# Fitting a nanobody to a retron HNH endonuclease

The target is a putative HNH endonuclease from a Corynebacterium retron system.

Target sequence: MSESDEGSLCHYCERSIKWKKDRYSIDHLFPRHRFPDRTFDWANLYLSCKTPDHCEQYKDAPGHPDYDPADLVRPDVDDPDRFFQFLSDGRVIPRPGIREPDRHRAETTIEVLNLNCPRLVTSRRQVVSMAEAIVSEVMELSGLSPDEREELLRLEIRDARSDLSRIAHGTVARHYFFYFRWADCDEVSTSPSKP

Starting nanobody, numbered sequentially: QVQLQESGGGLVQPGGSLRLSCAASGSDTVFPRMGWYRQPPGKQREWVATIKKDESPYYADSVKGRFAISRDNAKNTVYLQMNDLKPEDTAVYYCNARQGFMMSWGQGTQVTVSS

Computed backbone of the complex, before any changes:
């Protein structure tokens, strides 16, 4: 990868940030104008992409409704799988069955960061399509017995899962692969389900 | 940009042997998976063998016991030793390398087993 492709992922939405190509900021989760005593708290700082439709710029845009930053899900310490379900159509919802206060935190985070804006839904849907292609390529191969197909599918999914933390929108791909959790163990499932 | 180059194909009589090689260039990364596929004349591509970074091999039933996959991680190269070749092994053999969602394919090398 060339130096022009060096970067990281937005802590809030997981979009790719290329240091030389993209705009980004260090966001104060508890904004400085409301919580000046938190301005230099390292636990209050997160890497954010810089677009007006979502994440830091949307969260703290003038005129947007107030929110309690303590209600936000924190990217560095909270497990996103406890709060969110990422759907195959690219939307994110609060994880079904979670209770308060976690449900409120999930709802607030989605709304305040605008995590279902069209740009993000489209980007996450593209990643789901790539994950679906991995599965469909195995399912479309000819000449395989059911056992051979399952073995190859297990290999493909384990490989795809191993890199998810490094790719843009890896969480939605991880949630897609939840339907294939048997690929991580010695027990064999007879039928994976489509999400 | 990753490029894969196969070599070692050719014409061989039934019962014979060939060794295919595939070198990956354009990346210093040791790929988690490398493998071989083949496309027989007039048929769809089919899986032959896969080898993981730790050198664990996996084979389609049709080649078990006759083919052996191996790799040299220092050279980013995967090999397919094909023994006891049969006419049904005739195909264009493609190497691939996979890391996460990225998959790279070679141009293919022809193997012909003629009785």
């Amino acid at each position: 990868m060339s130096e022009s492709d060096e970067g990281s992922l937005c802590h809030y939405c997981e979009r790719s940030i290329k240091w030389k190509k993209d705009r980004y900021s260090i966001d104060h989760l508890f904004p400085r104008h409301r919580f000046p005593d938190r301005t230099f708290d390292w636990a209050n700082l997160y890497l954010s992409c810089k677009t007006p439709d979502h994440c830091e710029q949307y969260k703290d845009a003038p005129g947007h409704p107030d929110y309690d930053p303590a209600d936000l899900v924190r990217p560095d310490v909270d497990d996103p799988d406890r709060f969110f379900q990422f759907l195959s159509d690219g939307r994110v919802i609060p994880r079904p069955g979670i209770r308060e206060p976690d449900r409120h935190r999930a709802e607030t985070t989605i709304e305040v960061l605008n995590l279902n804006c069209p740009r993000l839904v489209t980007s996450r849907r593209q990643v789901v399509s790539m994950a679906e292609a991995i599965v469909s390529e195995v399912m479309e191969l000819s000449g395989l017995s059911p056992d051979e197909r399952e073995e190859l599918l297990r290999l493909e999914i384990r490989d795809a899962r191993s890199d998810l933390s490094r790719i843009a929108h890896g969480t939605v791909a991880r949630h897609y692969f939840f339907y294939f959790r048997w690929a991580d163990c010695d027990e064999v499932s007879t039928s994976p389900s489509k999400p | 940009q990753v490029q894969l180059q196969e070599s070692g194909g050719g014409l061989v009589q039934p019962g014979g042997s060939l060794r295919l090689s595939c070198a990956a260039s354009g990346s210093d990364t040791v790929f988690p998976r490398m493998g071989w596929y083949r496309q027989p004349p007039g048929k769809q591509r089919e899986w032959v063998a896969t080898i993981k970074k730790d050198e664990s091999p996996y084979y389609a039933d049709s080649v078990k016991g006759r083919f052996a996959i191996s790799r040299d991680n220092a050279k980013n190269t995967v090999y397919l030793q094909m023994n006891d070749l049969k006419p049904e092994d005739t195909a264009v053999y493609y190497c691939n390398a996979r890391q996460g969602f990225m998959m790279s394919w070679g141009q293919g090398t022809q193997v012909t087993v003629s009785s």

Every structure and binding outcome here is predicted by computation, not measured.

## Mutant 1

The binder gets arginine in place of Tyr58 (CDR2), valine in place of Arg98 and tyrosine in place of Phe101 (both CDR3). On the target, Tyr58 touches Glu151 and Leu155, Arg98 salt-bridges Glu156, and Phe101 fills a hydrophobic pocket including Met130, Leu164, Ile167 and Phe177.

Predicted affinity stands far below that of the starting design. No reliable pose emerges. Losing a charge pair and pushing a hydroxyl into a greasy pocket could both hurt.

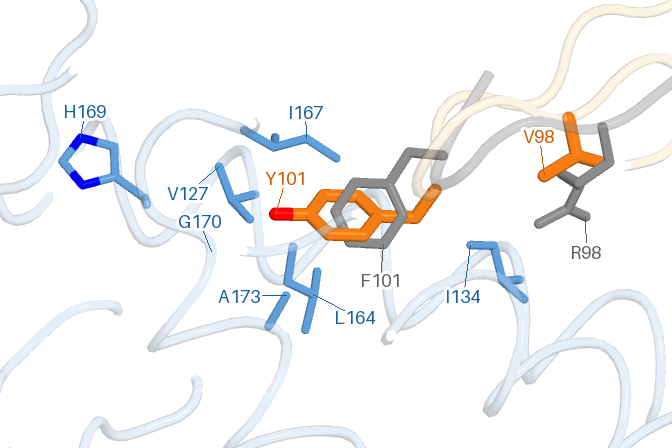
Tyrosine at 101 and valine at 98 near target Ile134, Leu164 and Ile167, with old side chains gray, new ones orange and target residues blue. Throughout, dashed lines are the polar contacts of just the one model drawn; the discussion ignores those that don't recur across predictions.

## Mutant 2

Here we have tyrosine in place of Pro32 (CDR1), serine in place of Thr50 (CDR2) and lysine in place of Gln99 (CDR3). Pro32 and Gln99 graze target Asp159, while Thr50 rests against target Leu155.

The target is predicted to find this an essentially unchanged partner. Tyr32 leans on Asp159, Lys99 only brushes it, and Ser50 lets go of Leu155. Small gains and losses may cancel.

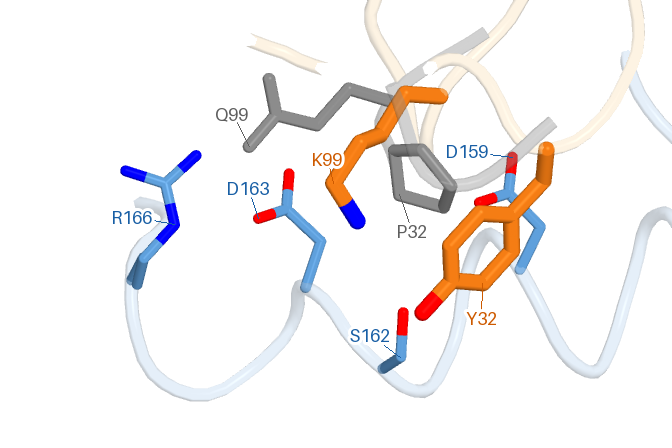
Tyrosine at 32 and lysine at 99 beside target Asp159, Ser162 and Arg166.

## Mutant 3

Serine in place of Thr50 returns, with leucine in place of Arg98. The old side chains meet target Leu155 and Glu156, respectively.

The predicted result: a much worse binder, with no dependable pose. Since Ser50 was tolerated in mutant 2, suspicion falls on Leu98, which cannot pair with an acid.

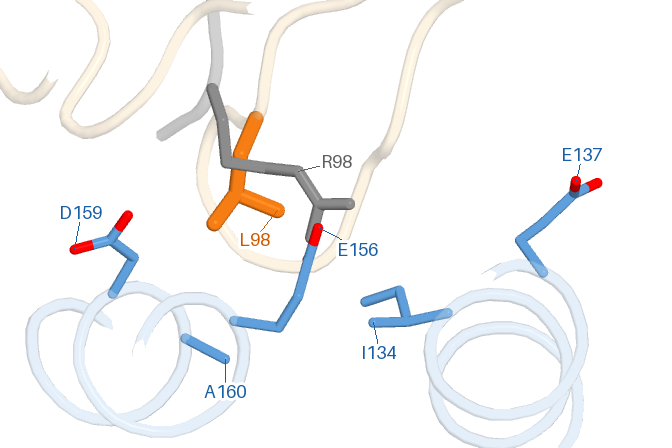
Leucine at 98 near target Ile134, Glu156 and Asp159.

## Mutant 4

This mutant has phenylalanine in place of Arg33 (CDR1) and tyrosine in place of both Arg98 and Phe101. Both arginines salt-bridge target Glu156, and Phe101 occupies the pocket.

Once these are introduced, the modelled interaction weakens sharply. The binder's placement becomes uncertain, plausibly because neutral rings leave Glu156 without a positive partner, though Tyr101 may contribute.

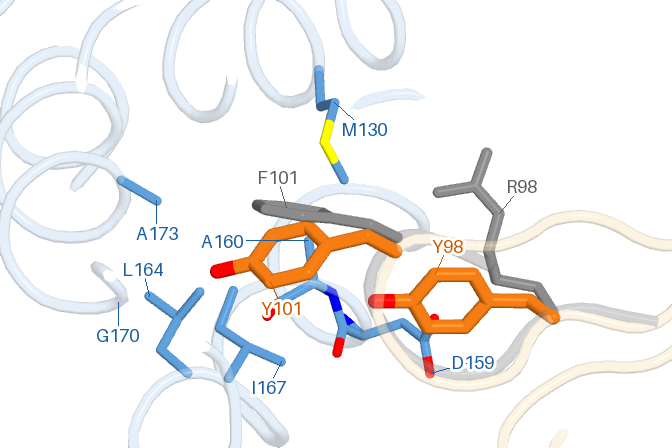
Tyrosines at 98 and 101, overlaid on the earlier pose, near target Met130, Asp159 and Leu164.

## Mutant 5

Next comes leucine in place of both Arg33 and Arg98. Besides sharing target Glu156, they supply contact with target Leu155 and Asp159 through Arg33.

Put simply, the binder is predicted to stick far less tightly. It finds no convincing pose. With Phe101 intact this time, the loss suggests that greasy side chains at both positions suit the acidic patch poorly.

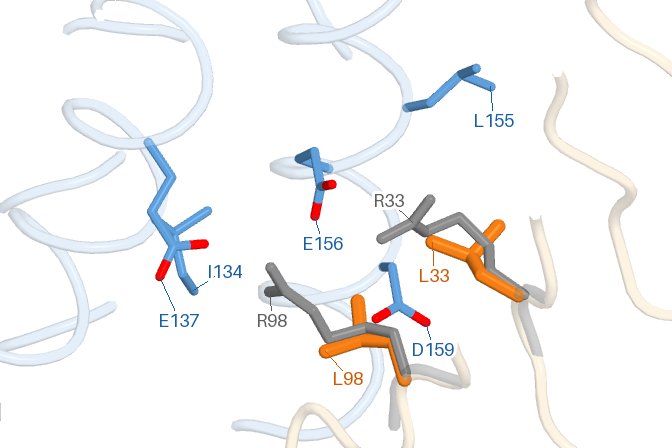
Leucines at 33 and 98, overlaid on the earlier pose, near target Leu155, Glu156 and Asp159.

## Mutant 6

The mutations are tyrosine in place of Arg33, alanine in place of Gly100 (CDR3) and aspartate in place of Phe101. Arg33 pairs with target Glu156, Gly100's backbone hydrogen-bonds to target Asp159, and Phe101 sits in the pocket.

Computed affinity falls far below that of the best design so far, and the pose is unresolved. Burying aspartate among hydrophobic residues is usually costly, but the lost Arg33 is also a suspect.

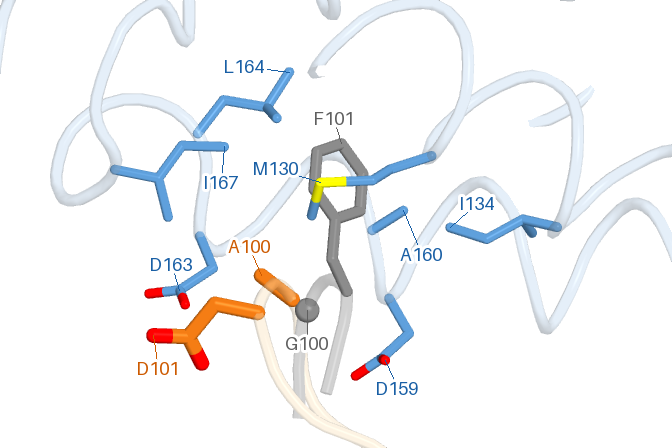
Aspartate at 101 and alanine at 100, overlaid on the earlier pose, near target Met130, Asp159 and Leu164.

## Mutant 7

CDR3 receives lysine in place of both Arg98 and Gly100, and tyrosine in place of Met103. Arg98 and Gly100 engage target Glu156 and Asp159, while Met103 skims target Glu137 and Glu156.

The target is expected to find this a much looser partner. No trustworthy pose appears even though position 98 stays positive, so charge alone seems insufficient. The added bulk may disturb the loop.

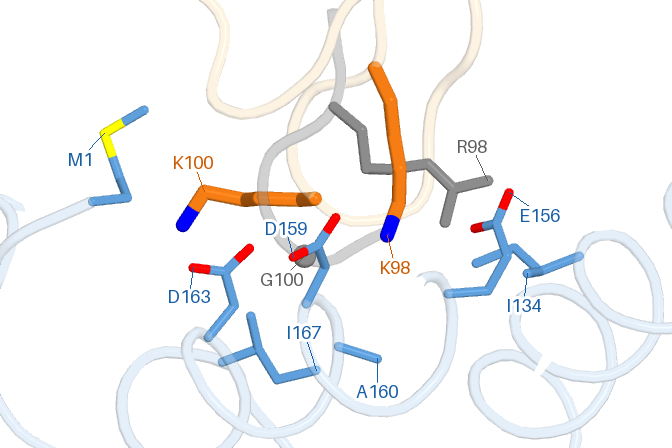
Lysines at 98 and 100 near target Glu156, Asp159 and Asp163.

## Mutant 8

Now the binder carries serine in place of Arg33 and leucine in place of Tyr58. Both originals touch target Leu155, with Arg33 also bridging to target Glu156.

The prediction: a worse binder, again without a settled pose. Serine is short and uncharged, so the missing salt bridge is a likely cause, though Leu58 is not tested separately.

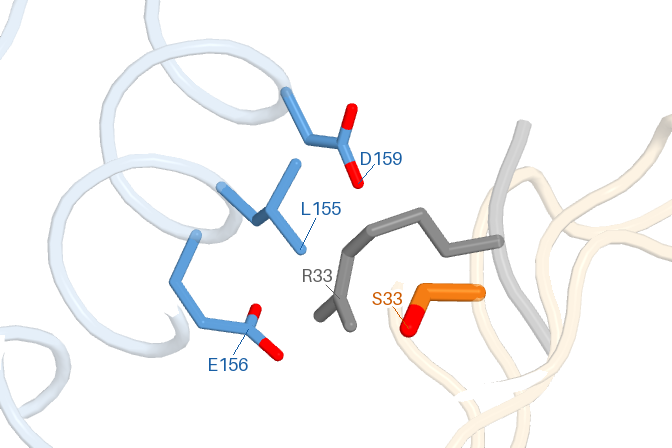
Serine at 33 near target Leu155, Glu156 and Asp159.

## Mutant 9

This one has alanine in place of Pro32 and tryptophan in place of Lys52 (CDR2). Pro32 hardly reaches target Asp159, and Lys52 lies close to the like-charged target Arg158.

With these introduced, the predicted interaction strengthens. The binder shifts, Ala32 meets Asp159, and Trp52 lies across target Leu152, Leu155, Glu156 and Asp159. Binder Arg33 and Tyr37 also pick up target Glu137. Trading repulsion for a broad ring against a helix probably helps, though Ala32 may share the credit. Both mutations carry forward.

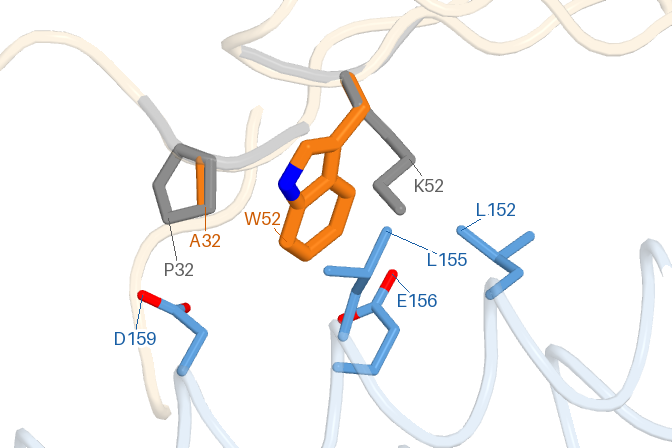
Tryptophan at 52 and alanine at 32 by target Leu152, Leu155 and Asp159, with the old binder overlaid on the new pose.

## Mutant 10

Building on mutant 9, we have threonine in place of Ser56 (CDR2), leucine in place of Tyr58 and glutamine in place of Met102 (CDR3). Only Tyr58 has steady contacts, now with target Leu144, Glu148 and Leu152.

In short, the binder is predicted to stick more tightly. Leu58 settles against target Glu151 and Leu152, while Thr56 grazes target Arg158 and Gln102 target Met130. The pose moves again, giving up the Glu137 contacts but pairing binder Asp54 with Arg158. That reseating may explain the gain, and Leu58 is evidently acceptable in this setting. All three mutations stay.

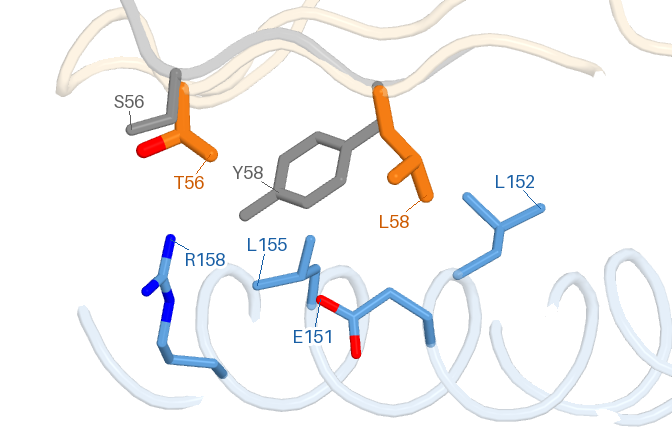
Leucine at 58 and threonine at 56 by target Glu151, Leu152 and Arg158, with the old binder overlaid on the new pose.

## Mutant 11

Mutant 10 receives histidine in place of Lys53 (CDR2) and tryptophan in place of Gly100. Lys53 sits near the like-charged target Arg166, and Gly100 just brushes target Ile167.

Predicted affinity stands about level with that of the best design so far. His53 makes no lasting contact, while Trp100 lies against Arg166 and Ile167. The contacts don't explain why less repulsion and more packing bring no gain. Neither mutation is kept.

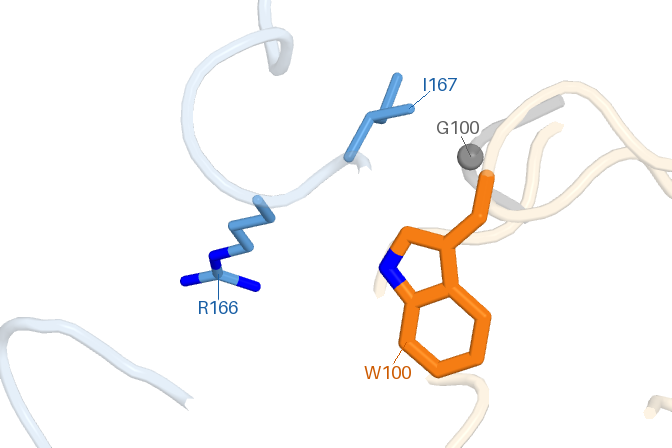
Tryptophan at 100 beside target Arg166 and Ile167.

## Mutant 12

The mutations are glycine in place of Asp28 (CDR1), tyrosine in place of Arg33 and leucine in place of Arg98. Asp28 has no regular target contact. Both arginines pair with target Glu156, and Arg98 now also reaches target Asp159 and Ile134.

The target is predicted to find this a far looser partner. No clear pose survives, suggesting that the acidic patch still needs a positive neighbor.

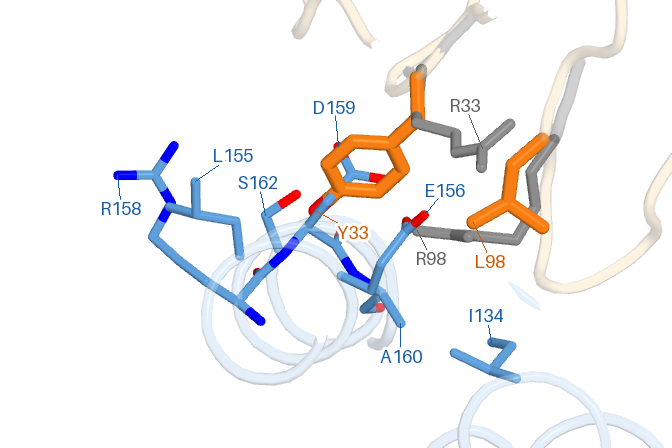
Leucine at 98 and tyrosine at 33, overlaid on the earlier pose, near target Ile134, Glu156 and Asp159.

## Mutant 13

Here the binder has asparagine in place of Ala32, glutamine in place of Trp52 and glycine in place of Glu55 (CDR2). Ala32 skims target Asp159, Trp52 covers the target's Leu152 to Asp159 stretch and hydrogen-bonds to Glu156, and Glu55 has no steady partner.

The computed verdict: a much worse binder. Asn32 gains a hydrogen bond to target Ser162, but Gln52 scarcely reaches target Leu155, and binder Asp54 loses target Arg158. Removing the large ring is the likeliest cause.

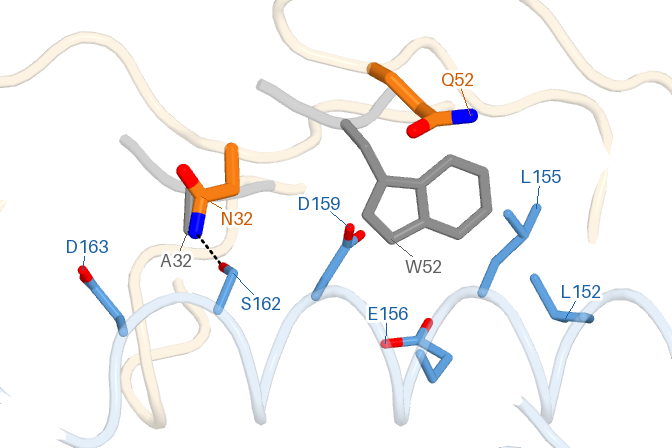
Glutamine at 52 and asparagine at 32 near target Leu155, Glu156 and Ser162.

## Mutant 14

This mutant puts glutamine in place of Pro57, histidine in place of Tyr59 (both CDR2) and leucine in place of Phe101. Pro57 makes no steady contact, Tyr59 grazes target Glu148, and Phe101 fills the pocket.

Once these are introduced, the modelled interaction strengthens. Gln57 and His59 stay clear of the target, and Leu101 touches less of the pocket but keeps target Met130, Leu164, Ile167 and Phe177. Binder Lys53 gains a hydrogen bond to target Ser162, and Thr56 meets target Leu155. The smaller hydrophobe may let CDR2 sit better, or the CDR2 mutations may do that themselves. All three carry forward.

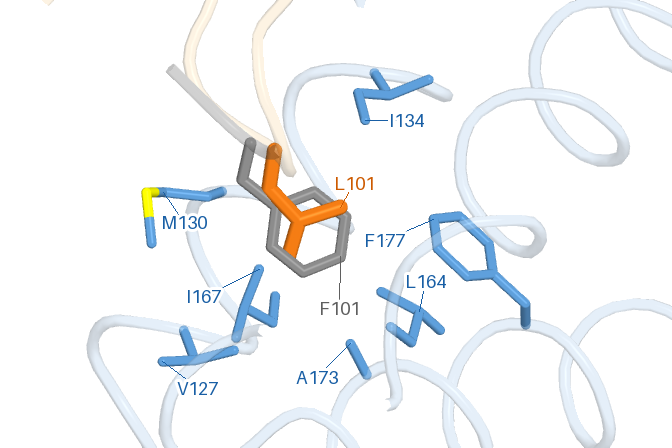
Leucine at 101 among target Met130, Leu164, Ile167 and Phe177.

## Mutant 15

Mutant 14 receives lysine in place of Arg33 and isoleucine in place of Arg98. Both arginines salt-bridge target Glu156, and Arg98 also engages target Asp159 and Ile134.

Put simply, the binder is predicted to stick about as tightly as before. Lys33 keeps the Glu156 bridge, Ile98 keeps the Ile134 contact, and binder Lys53 moves in on Asp159. Arg98 is therefore replaceable here, perhaps because lysines attend to both acids. Neither mutation is kept.

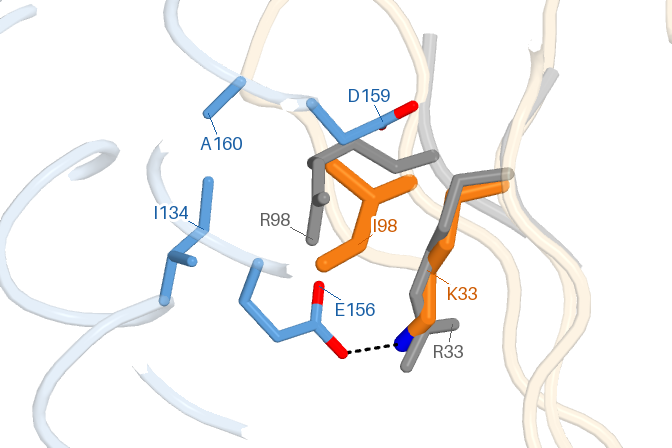
Isoleucine at 98 and lysine at 33 near target Ile134, Glu156 and Asp159.

## What this target wants

The best design overall is mutant 14, which combines the mutations of mutants 9, 10 and 14. It is predicted to bind far better than the start, with moderate confidence in its interface.

Its sequence: QVQLQESGGGLVQPGGSLRLSCAASGSDTVFARMGWYRQPPGKQREWVATIWKDETQLHADSVKGRFAISRDNAKNTVYLQMNDLKPEDTAVYYCNARQGLQMSWGQGTQVTVSS

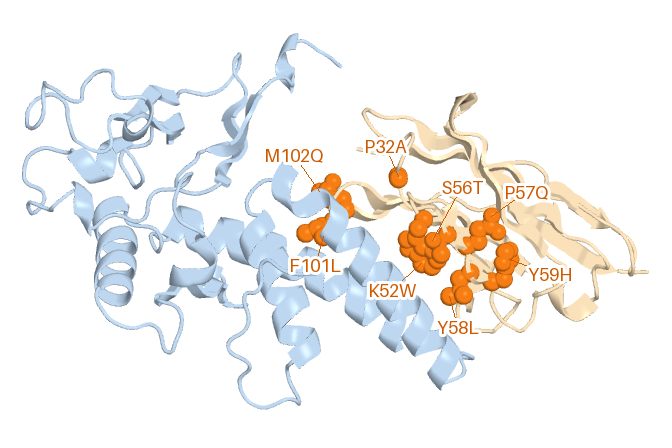
The final complex, with the target pale blue, the binder pale orange and side chains that differ from the start as orange spheres.

The predictions favor positive charge facing target Glu156 and Asp159. Binder position 33 does well with arginine or lysine, and every mutant that made it neutral fared worse. Arginine is the safest choice at 98, where isoleucine is tolerated alongside Lys33 in the improved design.

They also favor tryptophan at binder position 52, against target Leu152 and Leu155, and leucine or phenylalanine at 101, in the hydrophobic pocket. Binder Leu58 and framework Tyr37 and Trp47 extend the nonpolar contact, while Asp54 and Thr56 complement target Arg158.

The designs to avoid, on these predictions, strip the positive charge from both 33 and 98, shrink 52 to a polar side chain, or put a hydroxyl or an acid at 101. Since mutations always came in groups, each of these single-position lessons remains an inference.